Student: The target is a nucleotidyltransferase domain-containing protein from a Thermoproteota archaeon. The surface covered by our helical minibinder spans several helices, strands and loops, mixing hydrophobic patches with charged side chains.

The target sequence is MLQRIEEKEKLRLYRLSKDEKRELIKRIKDILNEKDEIIVAIIYGSFLEGLNFRDIDVAVYVRKRINPLKYGAKLEKQLGELGFPFDVRLLNFAPPWFIKKVVETGLLLLDKEKIIDALHLAALEELGLDFR

The starting binder is MSGLPPEEFERLREELREEMRESGFRGFIREIMATALFEVLNGEMPLEEAIALLFHKLGKILRDAPSREDARDLEEYFLEQYREFRREVRRARQ

The predicted pose of the binder on its target:
């Protein structure tokens, strides 16, 4: 029963006003900010593109060694308590083109160690897209 | 711009580049398989849960693959690594 309810919610199209999205973003940021291991957090994808969305995409960069199999799912479950399905990606294991996309199109929530510009440039350099 | 001293910025940039070269989706696949094996063999995770998590991650990787050819190659690699994972679990349980 719970699995069927969760599956129905993931297929659901959600709609929030701009003000509701702003408040939700603040709550997401507060939850992620409390986690010392999260250095960078970025919202990206369809949540930013209009009022409708199916899930909320979040990318994180972590400094501590974490369980790459469980950590994202743990965050998805915790963030899901806000009432929406989340999809969490680990930038630590992402290819350069994905990092470029997320940094350039996403909403930066956290950059606790001021690494975002270095991360972006590193990705561009690996793709051969840095400007001289 | 970055708020970091130039020398610290350059060192960080090089560290991040090296990290990107060593990881990527194939590296991620190897890491989650090793983690799953460790967790299952040490009784920290049921086998069924590990399998579900591994294939959930495969779905995300294939969605993010830059081309159909890359997706096919990544799936083949994942399945090879998965078969090895399953063999190791079977050996440990004999």
């Amino acid at each position: 029963m719970l699995q069927r309810i969760e599956e129905k919610e993931k297929l659901r199209l959600y709609r929030l006003s701009k003000d509701e999205k702003r408040e939700l973003i603040k709550r997401i940021k507060d939850i992620l900010n409390e986690k010392d291991e999260i250095i960078v957090a970025i919202i990206y994808g369809s949540f930013l593109e209009g009022l409708n969305f199916r899930d909320i995409d979040v990318a994180v960069y972590v400094r501590k060694r974490i369980n790459p199999l469980k950590y994202g799912a743990k965050l998805e479950k915790q963030l899901g308590e806000l009432g929406f399905p989340f999809d969490v990606r680990l930038l630590n294991f992402a290819p350069p083109w994905f990092i470029k996309k997320v940094v350039e199109t996403g909403l930066l929530l956290l950059d606790k160690e001021k690494i975002i510009d270095a991360l972006h440039l590193a990705a561009l350099e690996e793709l051969g897209l840095d400007f001289r | 711009m970055s708020g970091l001293p130039p020398e610290e910025f350059e060192r960080l940039r090089e560290e991040l580049r090296e990290e990107m070269r060593e990881s990527g989706f194939r590296g991620f696949i190897r890491e989650i398989m090793a983690t799953a094996l460790f967790e299952v063999l040490n009784g920290e995770m049921p086998l069924e849960e590990a399998i579900a998590l591994l294939f959930h991650k495969l779905g995300k990787i294939l969605r993010d693959a830059p081309s159909r050819e890359d997706a096919r190659d990544l799936e083949e690699y994942f399945l090879e690594q998965y078969r090895e994972f399953r063999r190791e679990v079977r050996r440990a349980r004999q």

Tutor: All structures and outcomes here come from a prediction model, so real binding may differ.

Student: The first variant changes the binder's S to L at position 2, E to D at 19 and I to V at 32. What do the originals touch?

Tutor: On the target, S2 meets D117, E19 hydrogen-bonds to Y61, and I32 lies against P68 and L69. The variant ranks lower. V32 keeps both partners, but L2 has no steady contact and D19 trades Y61 for a salt bridge to target K64. Either loss could matter.

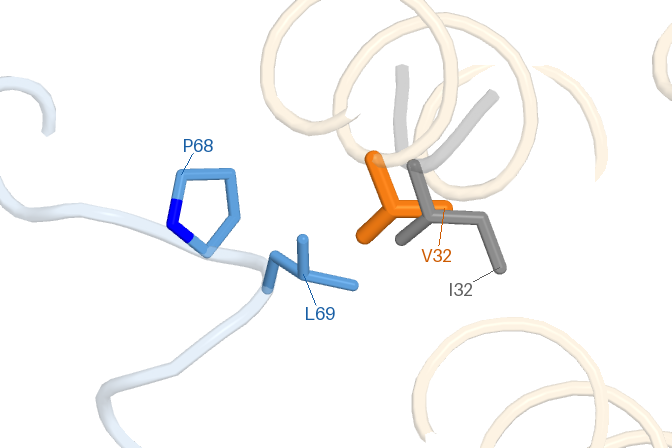
I to V at position 32 beside target P68 and L69, with the old side chain gray, the new orange and target residues blue. Throughout, dashed lines are the polar contacts of just the one model drawn; the text counts only contacts that most of the models share.

Student: What about M to T at position 1, L to E at 4 and K to F at 57?

Tutor: M1 grazes target D117, L4 rests on target K114, and K57 on target L69. Predicted affinity decreases. F57 still meets L69, but T1 and E4 find no steady partners, perhaps loosening the binder's N-terminal loop.

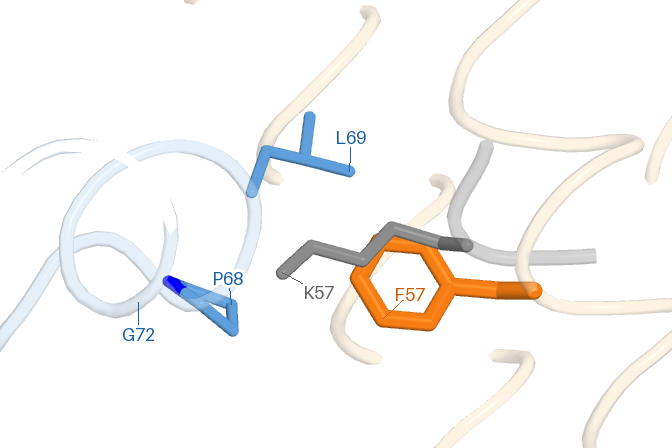
K to F at position 57, with target P68, L69 and G72.

Student: And L to K at position 16, I to A at 32 and R to K at 63?

Tutor: On the target, L16 nestles among Y61, A118 and L119, I32 covers P68 and L69, and R63 pairs with D87. The calculation strongly disfavors this variant. Although K63 adds a salt bridge to target D57, K16 loses A118 and A32 hardly reaches its partners. Weakened hydrophobic packing is a likely cause.

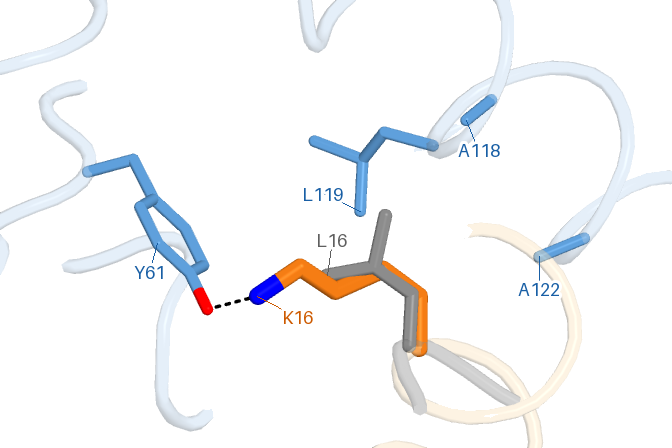
L to K at position 16, with target Y61, A118, L119 and A122.

Student: Next come F to I at position 9 and L to W at 16.

Tutor: F9 covers target D117, A118 and L121, sharing A118 with L16. This ranks far worse, and the model cannot place the binder confidently. Tryptophan may crowd the site, or isoleucine may underfill its own.

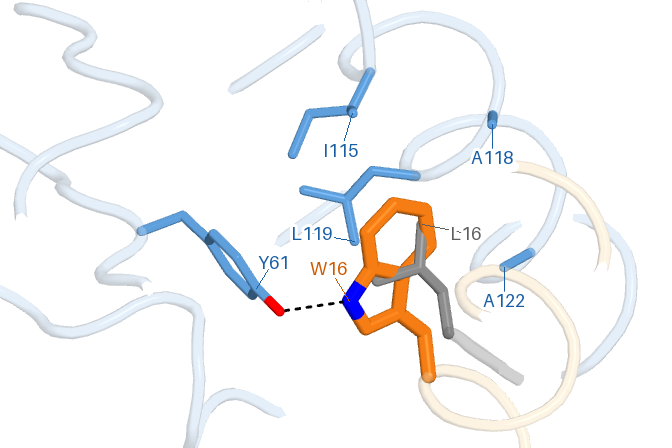
L to W at position 16, with target Y61, I115, A118, L119 and A122.

Student: How about E to N at position 19 and L to I at 53?

Tutor: E19 bonds to target Y61, and L53 leans on target L69. Predicted affinity decreases sharply. N19 has no steady partner and I53 only brushes L69, suggesting that reach and shape matter here.

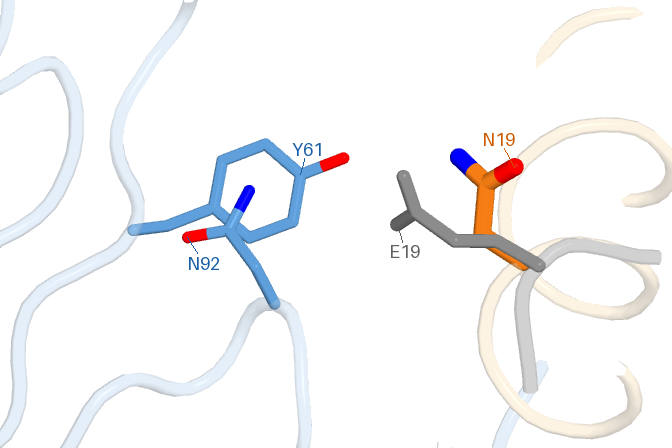
E to N at position 19, with target Y61 and N92.

Student: Take A to G at position 36, L to M at 54 and P to R at 66.

Tutor: A36 skims target L69, L54 presses against it, and P66 meets target W97. The variant ranks higher and becomes the running best. G36 and M54 touch L69 only lightly, R66 keeps W97, and binder F28 gains target P68. Arginine can lie favorably against an aromatic ring, but no single mutation can be credited.

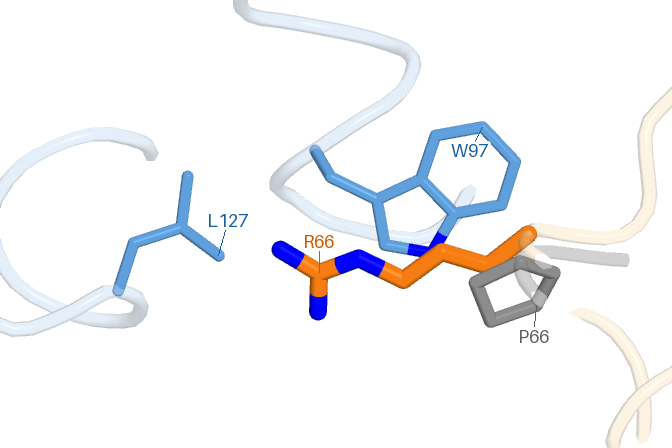
P to R at position 66, with target W97 and L127.

Student: From there, what of G to Y at position 24, E to F at 49 and A to R at 52?

Tutor: G24 makes a backbone-to-backbone hydrogen bond with target F93, while the other two have no steady target contact. The variant ranks much lower, with no reliable placement. The binder's loop may need a backbone shape that glycine adopts most easily.

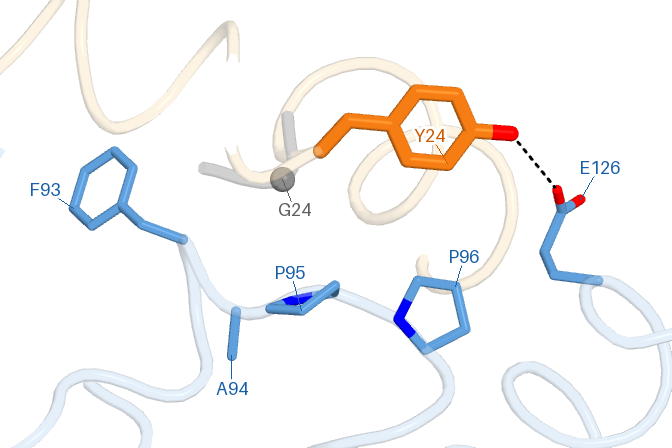
G to Y at position 24, with target F93, A94, P95, P96 and E126.

Student: Suppose we change S to V at position 23 and G to I at 24.

Tutor: Beside G24, S23 touches target F93 and hydrogen-bonds to the backbone of target N92. This is heavily disfavored by the calculation, and the placement is again uncertain. Losing glycine is the shared suspect, though neither variant isolates it.

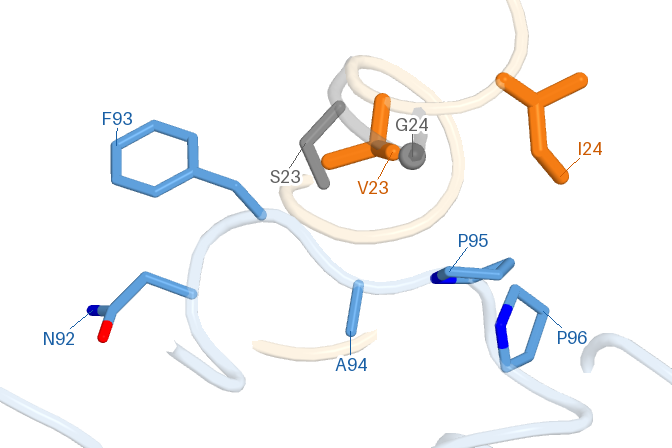
S to V at position 23 and G to I at 24, with target N92, F93, A94, P95 and P96.

Student: What happens with A to V at position 50 and D to W at 64?

Tutor: A50 has no steady partner, while D64 forms a salt bridge with target R89 and touches target F98. The variant ranks worse. V50 grazes target L69, and W64 lies against R89 and F98, but the salt bridge and G24's backbone bond disappear. Bulk seems a poor substitute for that charge pair.

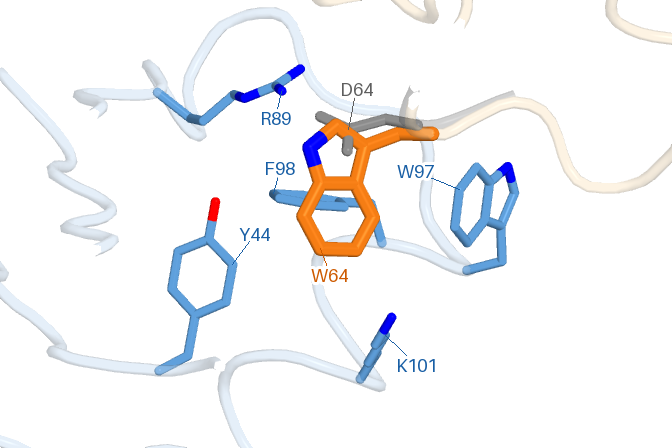
D to W at position 64, with target Y44, R89, W97, F98 and K101.

Student: Now E to D at position 39, H to Y at 56 and D to E at 70?

Tutor: On the target, E39 bonds to N67 and pairs with K70, and H56 just reaches E76. Binder D70 has no steady contact. Predicted affinity increases, making this the running best. D39 keeps only N67 and binder E70 stays unengaged, but Y56 both lies against E76 and hydrogen-bonds to it, plausibly explaining the gain.

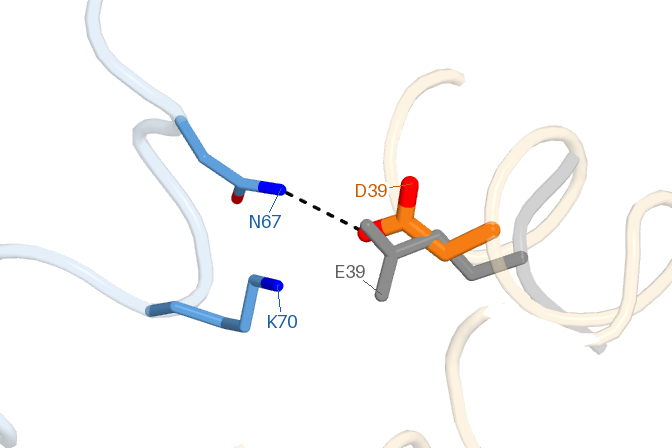
E to D at position 39, with target N67 and K70.

Student: Then L to K at position 12 and K to N at 57?

Tutor: On the target, L12 contacts I115 and A118, while K57 now only brushes P68, L69, G72 and A73. The calculation favors this pair, so it is carried forward. K12 keeps both contacts, probably through its hydrocarbon stem, and N57 hydrogen-bonds to L69's backbone. That bond may help, as may new contacts from E19 to target K64 and from Y56 to target A73.

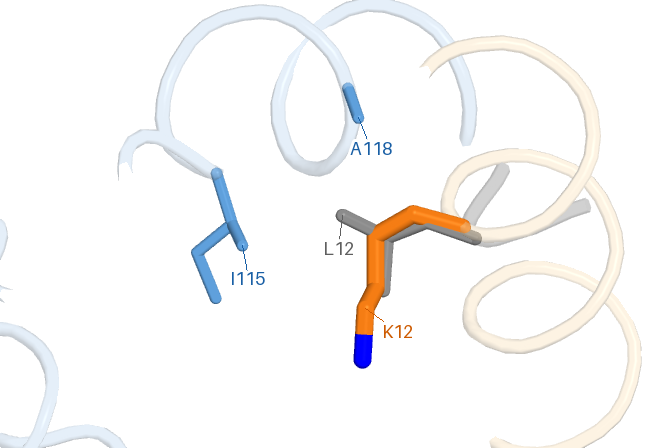
L to K at position 12, with target I115 and A118.

Student: Consider S to Y at position 2, L to V at 16 and S to F at 23.

Tutor: On the target, S2 touches D117, S23 touches F93, and L16 still sits among Y61, A118 and L119. The ranking is essentially unchanged, so the running best stays. Both new rings keep the serines' partners, and V16 meets target L119 and A122. Position 16 apparently tolerates a smaller aliphatic residue, at least in this combination.

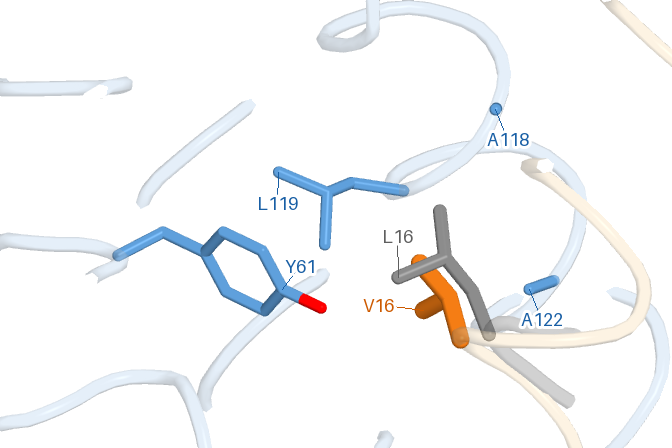
L to V at position 16, with target Y61, A118, L119 and A122.

Student: What about R to Y at position 13 and F to R at 28?

Tutor: On the target, R13 lies along L121 and A122 and pairs with E125, while F28 covers P68 and F93. This ranks lower. Y13 keeps those neighbors without the salt bridge, and R28 keeps F93 but swaps packing against P68 for a bond to its backbone. Both trades could be costly.

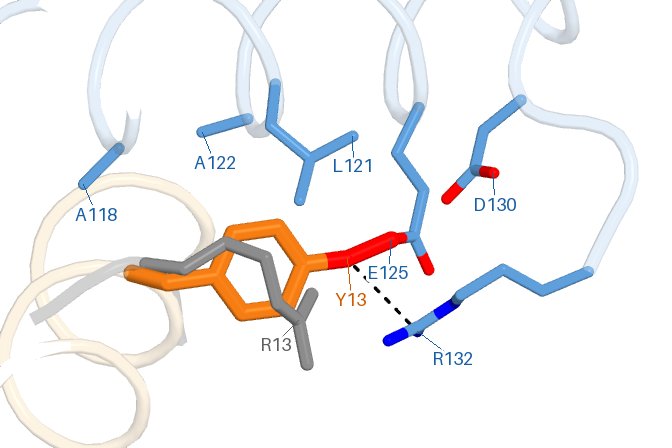
R to Y at position 13, with target A118, L121, A122, E125, D130 and R132.

Student: And D to Q at position 39, A to W at 50 and R to I at 66?

Tutor: On the target, D39 bonds to N67, A50 skims L69 and R66 rests on W97. There is a large decrease in predicted affinity. Each replacement keeps its partner, so those contacts don't explain it. Elsewhere, G24 loses its backbone bond and binder F25 loses W97, suggesting a shifted fit.

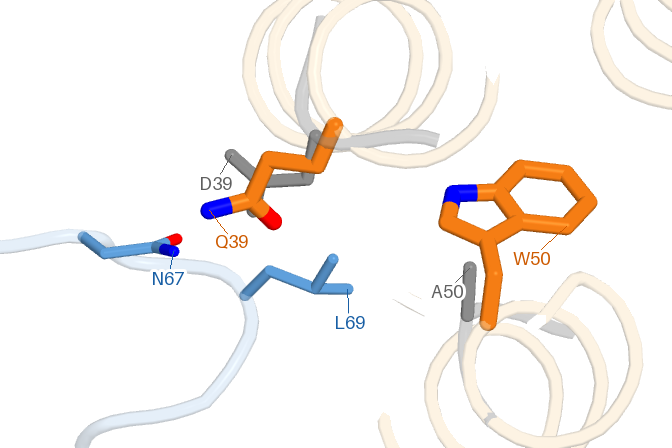
D to Q at position 39 and A to W at 50, with target N67 and L69.

Student: How about Y to H at position 56 and N to F at 57?

Tutor: Y56 engages target A73 and E76, and N57 bonds to the backbone of target L69. The calculation disfavors the pair. H56 bonds to E76 but loses the packing, and F57 touches L69 without a hydrogen bond. Those lost interactions probably matter.

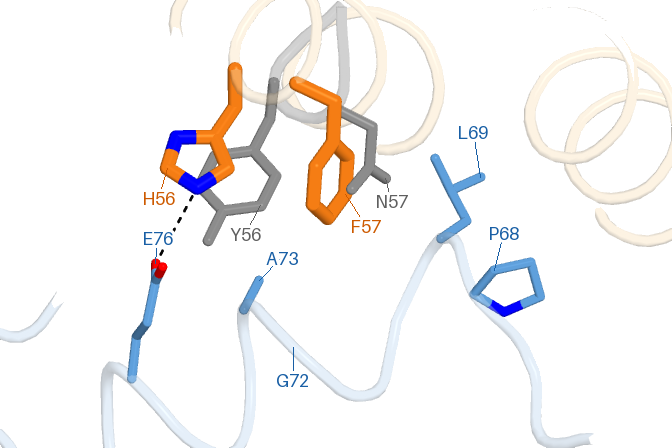
Y to H at position 56 and N to F at 57, with target P68, L69, G72, A73 and E76.

Student: What of L to D at position 16, E to L at 31 and K to E at 60?

Tutor: On the target, L16 fills its hydrophobic site, E31 meets P68 and F93, and K60 bridges E76 and D87 near R89. The variant ranks far lower, with no trustworthy binding arrangement. D16 would put a charge in a greasy site, and E60 would face two acids.

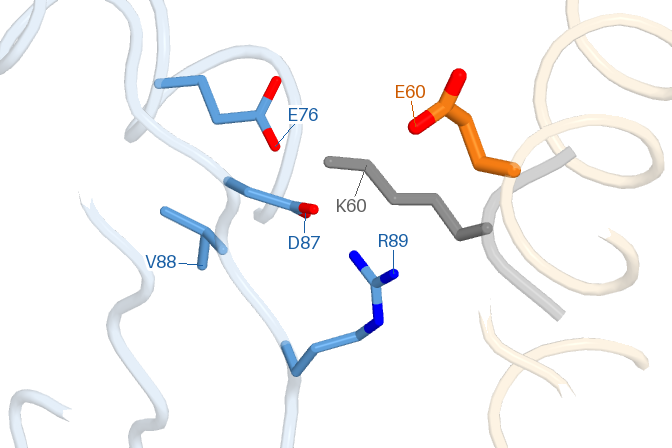
K to E at position 60, laid onto the earlier design's pose, with target E76, D87, V88 and R89.

Student: Which design is best overall?

Tutor: The one carrying K12, G36, D39, M54, Y56, N57, R66 and E70. It ranks far higher than the start, with a confidently predicted interface.

Its sequence is MSGLPPEEFERKREELREEMRESGFRGFIREIMATGLFDVLNGEMPLEEAIALMFYNLGKILRDARSREEARDLEEYFLEQYREFRREVRRARQ

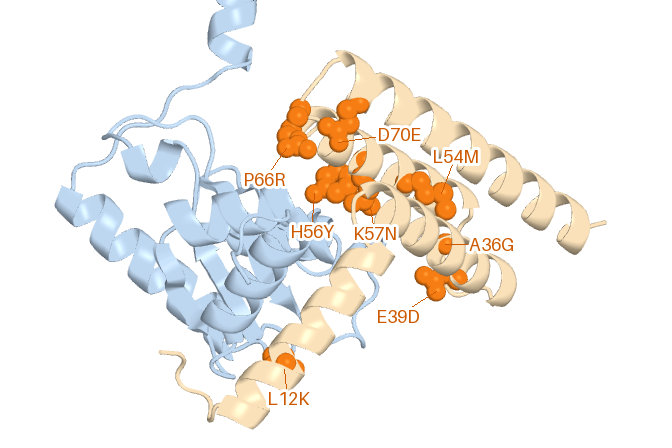
The final complex, with the target pale blue, the binder pale orange and side chains differing from the start as orange spheres.

Student: So what does this target want?

Tutor: The predictions favor hydrophobic cover from binder F9, M20 and a modest aliphatic residue at 16 along the target helix around A118 and A122. They likewise favor binder F25, F28, I32 and L53 over the patches formed by target P68, L69, F93 and W97.

Around these, favored designs match charges, with binder R13, R17 and R21 facing target E125 and E126, K60 and R63 facing target D87, and D64 facing target R89. Hydrogen bonds come from binder E19, G24, Y56 and N57.

The calculation argues against charge or great bulk at binder position 16, shortening 19 or 32, replacing glycine at 24, phenylalanine at 57 and an acid at 60. Because mutations always come in groups here, each preference remains an inference.